The target is the bacterial cell division ATP-binding protein FtsE.

Target sequence: MEDSRDTIISFRNAEIVNGENTVIYGLDMDVRKGDFVYIIGRVGSGKTSIIRTITAENPLYSGEGTVCGYDLRRIKEKEIPYLRRKMGVVFQDFQLLMDRSVEENLSFVLKATGWKSQSRIEERIREVLLAVGMSSKAHKMPHQLSGGEQQRIAIARSLLNSPEVIIADEPTGNLDPDTAEGIMQLLTGINTKRGTAIVMVTHNKAIVEKYHGRVFVCADESCKEQILSGNDTEDTPADQENESDKQTETSPENEQ

Starting binder sequence: MTEEEWLELFKKAISSYVKKGDERAVDLLFFIAEFSGMYKIVKELLKWYKEEFPDFPEPKRFR

This is the structural model for those sequences.
Amino acid sequence: MEDSRDTIISFRNAEIVNGENTVIYGLDMDVRKGDFVYIIGRVGSGKTSIIRTITAENPLYSGEGTVCGYDLRRIKEKEIPYLRRKMGVVFQDFQLLMDRSVEENLSFVLKATGWKSQSRIEERIREVLLAVGMSSKAHKMPHQLSGGEQQRIAIARSLLNSPEVIIADEPTGNLDPDTAEGIMQLLTGINTKRGTAIVMVTHNKAIVEKYHGRVFVCADESCKEQILSGNDTEDTPADQENESDKQTETSPENEQ
Amino acid sequence: MTEEEWLELFKKAISSYVKKGDERAVDLLFFIAEFSGMYKIVKELLKWYKEEFPDFPEPKRFR
């Protein structure tokens, strides 16, 4: 079907686990090419467990789940690495190898993922550094970079193998507001200009309100899409108490 | 590179970072191995790691 070609992530009636505990029941979620998806909720609400299920770090025991064309209920251990090559992962704390330069950080990942030609490796590094606005910084050591610059390099690393989806776990959580804006503009650009799907876990309401996307709200062992009637910020009478009230509300009939 | 050559390269890099006490770099190296399609290497690497550095913390992704 033509819609299955654009679908990157699909869960139907899925149980999301953390260890032996189910943390989310009945997850229904789809992410398509070009989607920017937020997963929000309180600490312990299951946001990270959804991410770990997507990356096949946690198993899927119940329901249906497909990621990047792989059936998570039937995926074999030998297939998991190929699934993971179709996604990029961005962490809150950047995680660069501090004993080598930016370009050496990126080259290590390309070599580890099967790239053999030095000239193609060098070209790919130039391409991703250009994409994140860091062309002049290839020779820098990570300690010579600001936190925002380190996160741009981590995003470049996630782009190396041309992923279908970027999974971002609190990508702005350690950044001041102005730097966080720059990272969000970068992620938005990757999403809109390249069509790369983005799934972002965050608790930052201001970012979610400013940078439009689909919103899934994790609360009460559930994670449901928050359906808005056209103007997200104006039609979201968000109670300032917490997001669980509006996140546990199923999408009402959206006629009108 | 062969699987044996990659295994030895990861072991050398991990050993160097363990000597420096750099838990974050060790965690990143396991992440790279895991997400780069080296599943068999990851299993052997983790077994070797636990035997070689029993007092150094396990990578966060395996706790």

All structures and binding changes here are computed predictions, not laboratory measurements.

Round 1. Which label fits the binder edit F10M: beneficial, detrimental or neutral?

Prediction: Detrimental. F10, in the binder's first helix, rests against the target's F108, which methionine only grazes. The binder also shifts, and its Y17 loses a hydrogen bond to target D99. The aromatic ring probably helps seat this helix.

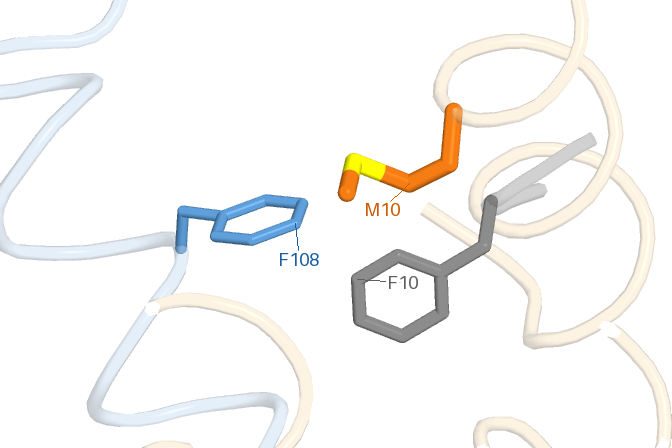
F10M beside target F108, with the old side chain gray, the new one orange and the target blue. The close-ups each come from a single predicted structure, whose polar contacts are dashed; the text counts only contacts that most of the models share.

Round 2. Does E34Y reduce the binder's predicted affinity?

Prediction: No, it stays about level, and the edit is not kept. In the second helix, E34 forms a salt bridge with target R84 but lies near the like-charged target E57. Tyrosine still touches R84, and losing an attraction and a repulsion together may even out.

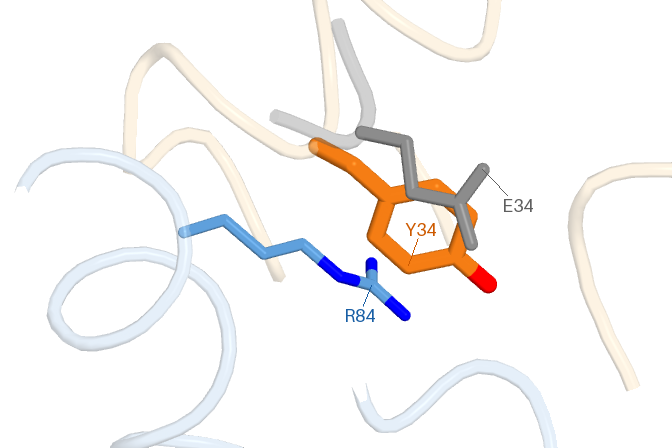
E34Y beside target R84.

Round 3. Evaluate L28G with I32K: is the modelled binder better, worse or equivalent?

Prediction: Far worse. In the second helix, L28 lies against target Q95, L96 and L97, and I32 against target F108 and V109. The edited binder cannot be placed reliably. Removing one hydrophobic side chain and charging another could both hurt, but their effects are not separated.

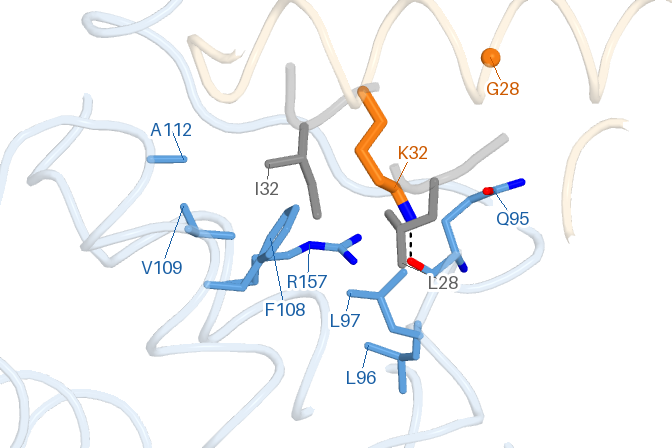
L28G and I32K among target Q95, L96, L97, F108 and V109.

Round 4. If F10V were the only change, would predicted binding remain the same?

Prediction: No, it would decrease. Valine still touches target F108, so contact alone does not explain the drop. Since methionine also falls short, the position seems to prefer a broad, flat ring.

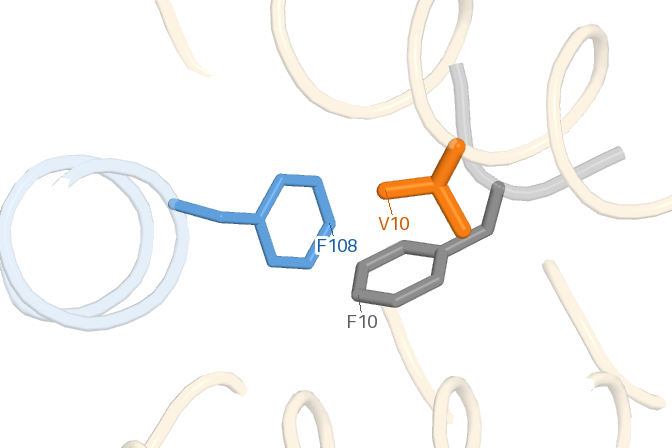
F10V beside target F108.

Round 5. Is binding expected to be tighter or looser after W6V with F31L?

Prediction: Tighter, and this design becomes the parent on which further edits are made. In the first helix, V6 keeps tryptophan's contact with target A112 but gives up target K111. In the second, position 31 stays on target F91 and trades target V89 for F94. Binder L9 and F10 now reach A112 as well, suggesting a snugger fit, though neither edit can be credited alone.

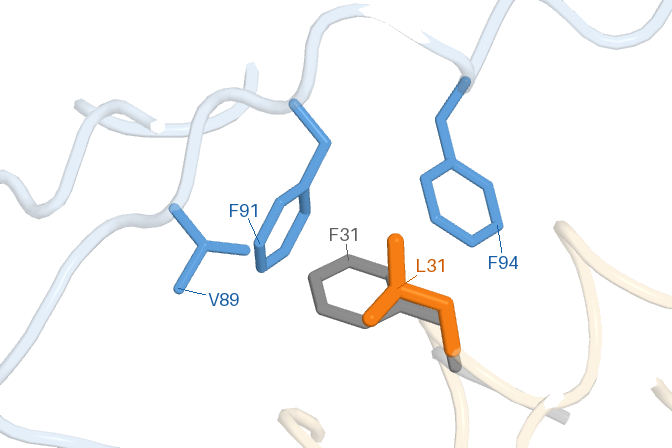
F31L among target V89, F91 and F94.

Round 6. Is L29R with F35V beneficial, detrimental or neutral?

Prediction: Strongly detrimental. In the parent's second helix, L29 touches target L97 and F108, while F35 nestles among target T55, R84, M87 and V89. No dependable binding arrangement emerges after the edits. A buried charge, an underfilled pocket or both may be responsible.

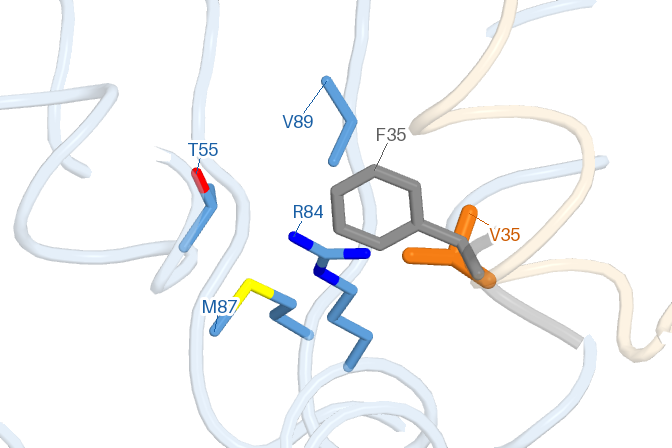
F35V among target T55, R84, M87 and V89.

Round 7. Does L28Q lower the computed affinity?

Prediction: Yes, sharply. Leucine contacts target F94, L96 and L97 in this parent. Glutamine leaves them and hydrogen-bonds to target Q95, apparently a poor exchange for hydrophobic packing.

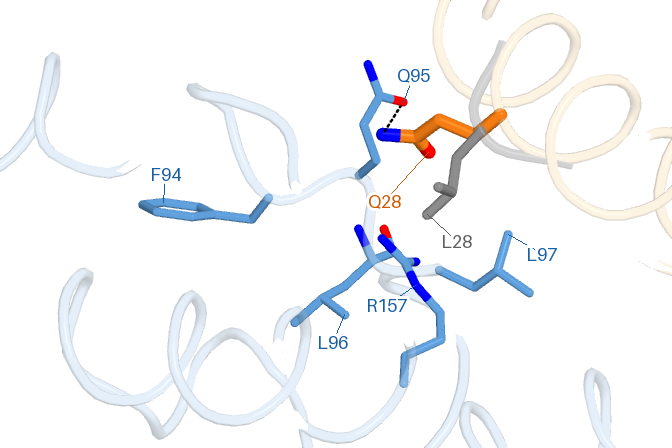
L28Q near target F94, Q95, L96 and L97.

Round 8. Does Y39W give a better, worse or equivalent predicted binder?

Prediction: Equivalent, so the parent stays. In the third helix, Y39 touches target E77 and P81 and hydrogen-bonds to E77. Tryptophan loses that bond but reaches target K78, perhaps an even trade.

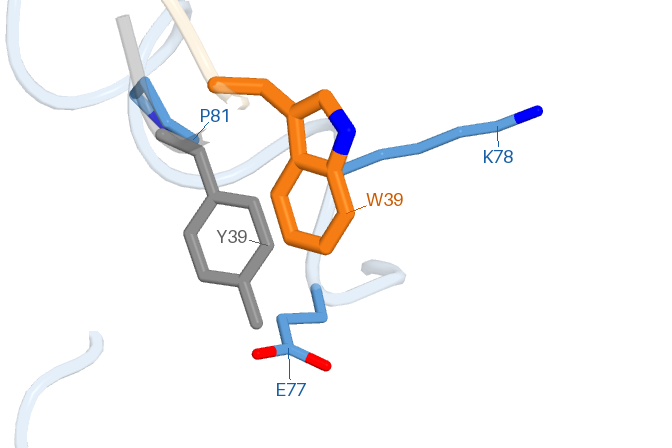
Y39W beside target E77, K78 and P81.

Round 9. With Y17F as the only difference from the parent, would modelled binding remain the same?

Prediction: No, it would increase, and the edit joins the parent. This first-helix ring still lies against target L97 and D99, but its hydrogen bonds to D99 disappear, as does the salt bridge from binder K20. The lost contacts do not explain the gain; possibly the hydroxyl costs more to pull out of water than its bonds repay.

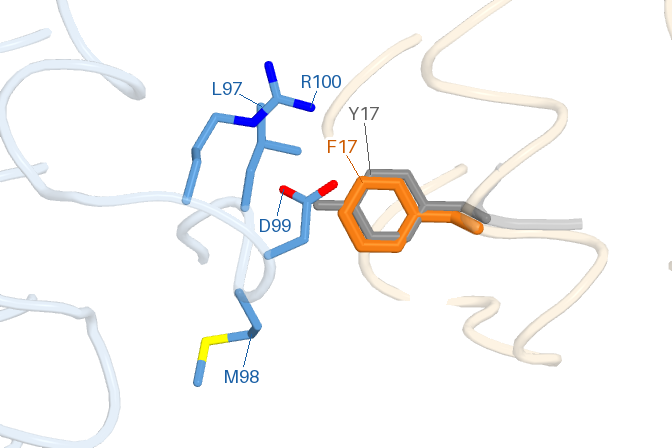
Y17F near target L97, M98, D99 and R100.

Round 10. Tighter or looser predicted binding after L28Q with Y39W?

Prediction: Much looser. Q28 keeps target Q95 but loses L96 and L97, while W39 adds contact with target K78 and a hydrogen bond to the backbone of target E77. The earlier single edits point to L28Q as the main cause.

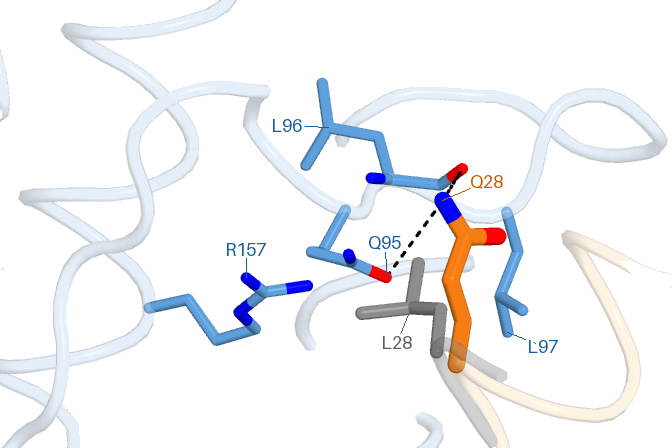
L28Q near target Q95, L96 and L97.

Round 11. Which label fits A13M with R63A: beneficial, detrimental or neutral?

Prediction: Detrimental, by a wide margin. Position 13 in the first helix touches target F108 either way, but binder L9 loses its hold on target F108 and A112. Position 63, in the binder's tail, has no lasting contact before or after. Crowding by methionine is the likelier cause, although it is not tested alone.

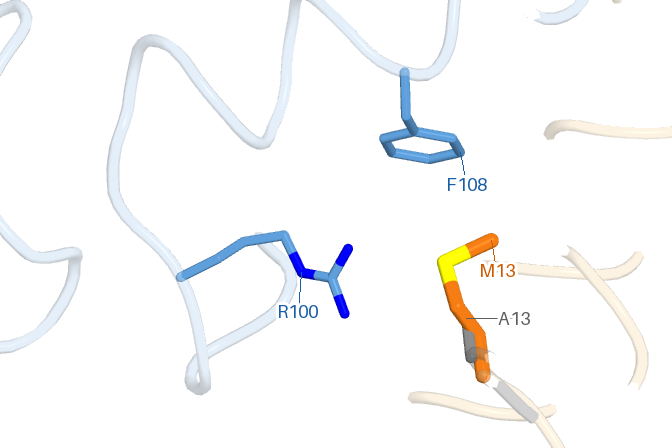
A13M beside target R100 and F108.

Round 12. Does F10M with Y39W reduce the expected affinity?

Prediction: Yes, it does. M10 keeps target F108 but loses A112, and W39 stays on target P81 while trading E77 for K78. Given how each edit fares alone, losing the ring at position 10 probably matters more.

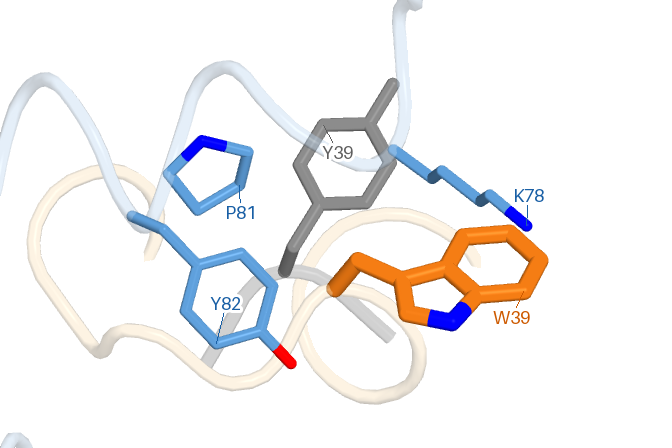
Y39W near target K78, P81 and Y82, with the old binder laid onto the new pose.

Round 13. Evaluate K40E: is the computed binder better, worse or equivalent?

Prediction: Equivalent, and the edit is not kept. K40, in the third helix, has no stable partner on the target. Glutamate touches target K78 and P81 and hydrogen-bonds to the K78 backbone, but binder Y39 loses P81, which may offset the gain.

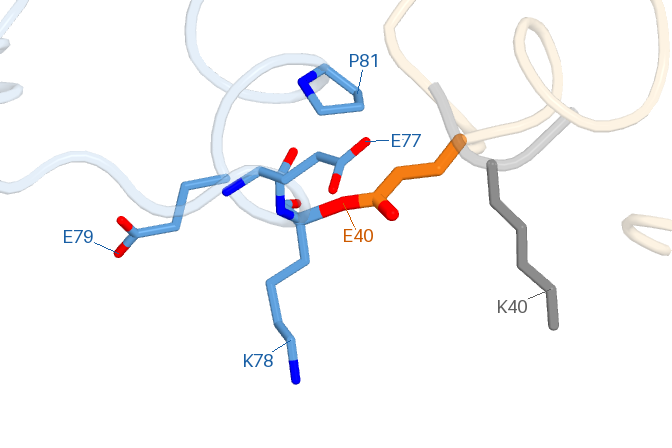
K40E near target E77, K78, E79 and P81.

Round 14. If only E34Q and R63A differed from the parent, would predicted binding hold steady?

Prediction: Yes, roughly, and the parent stays. Glutamine only brushes target E57 and R84, giving up both the repulsion and the salt bridge, much as tyrosine does. Binder position 63 still makes no sustained contact.

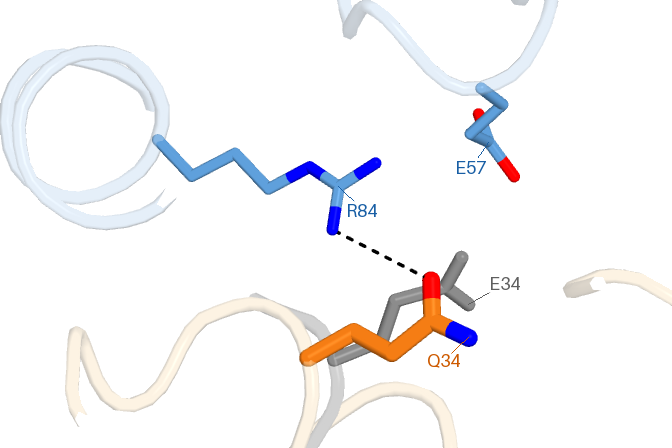
E34Q beside target E57 and R84.

Round 15. Is modelled binding tighter or looser after A13M with K40E?

Prediction: Far looser. M13 reaches target R100 as well as F108, but binder L9 again loses target F108 and A112, and binder F10 loses A112 too. Position 40 has no settled contact with either side chain here. The repeated pattern suggests that bulk at 13 pries the first helix away.

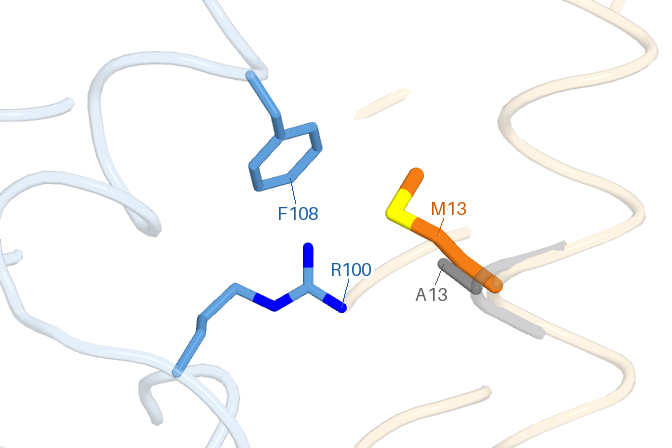
A13M near target R100 and F108.

Round 16. Is L28Q with K40E beneficial, detrimental or neutral?

Prediction: Strongly detrimental. Q28 again loses target L96 and L97, and E40 finds no steady partner. Binder I32 and F35 also lose target V109 and M87, respectively, so the disturbance seems to spread along the second helix.

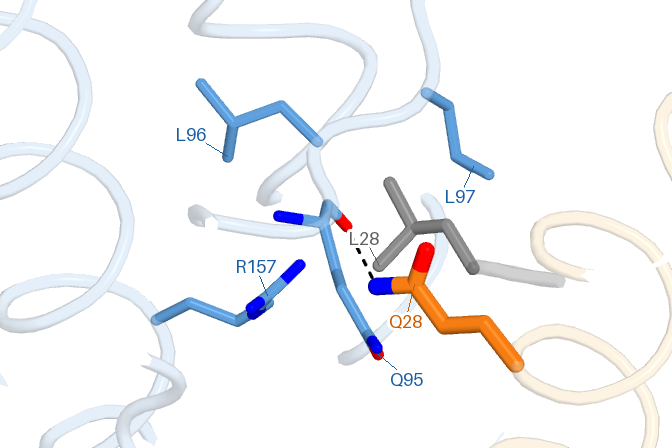
L28Q beside target Q95, L96, L97 and R157.

Round 17. Does L31R reduce the predicted affinity?

Prediction: No, it is about unchanged, and the parent keeps leucine. Arginine loses target V89 but stays against F91 and forms a salt bridge with target E57. Its long stem can plausibly supply some packing while its charged tip finds a partner.

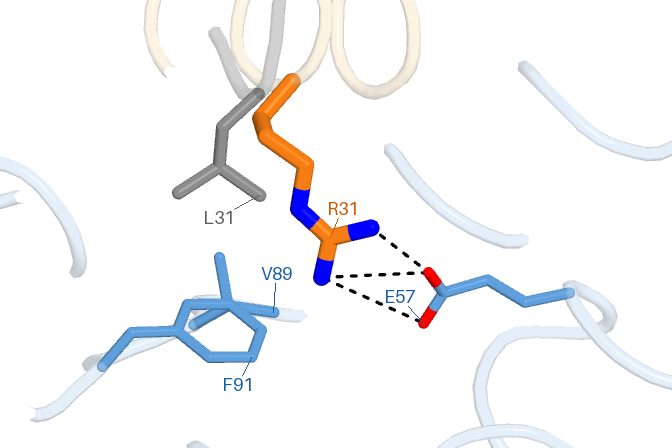
L31R among target E57, V89 and F91.

Round 18. Does L9K make a better, worse or equivalent modelled binder?

Prediction: Far worse. L9, in the first helix, touches target F108 and A112, whereas lysine keeps only F108. Unlike arginine at 31, it gains no salt bridge, so it probably leaves an unpaired charge against a hydrophobic surface.

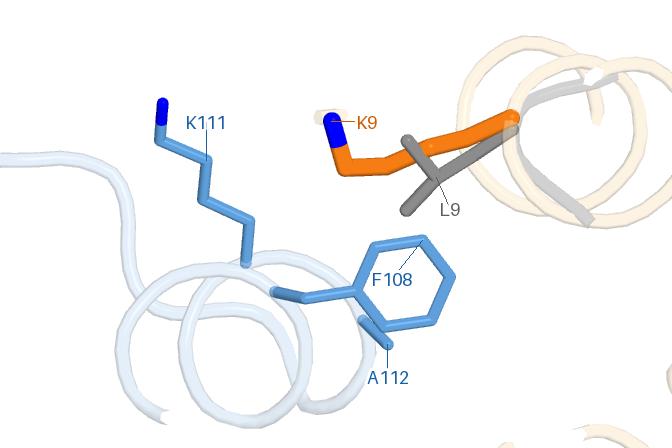
L9K near target F108, K111 and A112.

The best design overall comes from round 9. It carries W6V, Y17F and F31L, and is predicted to bind far better than the start, with a confidently modelled interface.

Final binder sequence: MTEEEVLELFKKAISSFVKKGDERAVDLLFLIAEFSGMYKIVKELLKWYKEEFPDFPEPKRFR

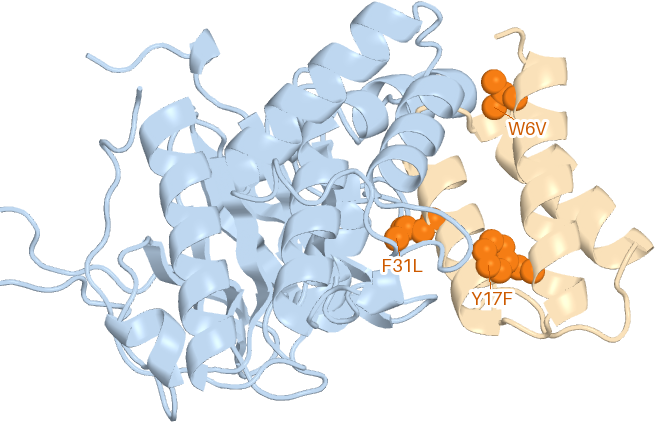
The whole final complex, with the target pale blue, the binder pale orange and the side chains that differ from the start as orange spheres.

Against this target, the predictions favor a closely fitted hydrophobic face spread over the binder's first two helices. Around target F108 and A112, they favor leucine at binder position 9, phenylalanine at 10 and a small alanine at 13. At binder position 17, beside target L97 and D99, phenylalanine is preferred to tyrosine. In the second helix, L28 covers target L96 and L97. Binder L29, I32 and F35 extend the nonpolar face and appear worth keeping, although each is changed only as part of a pair. The smaller V6 and L31 are favored together.

The predictions are more permissive at binder positions 34, 39, 40 and 63, where the substitutions tried seem to matter little, and position 31 accepts an arginine that can reach target E57. They argue against polar or charged side chains at 9 and 28, extra bulk at 13 and removal of the ring at 10. An added hydrogen bond is not predicted to make up for lost packing in this hydrophobic core.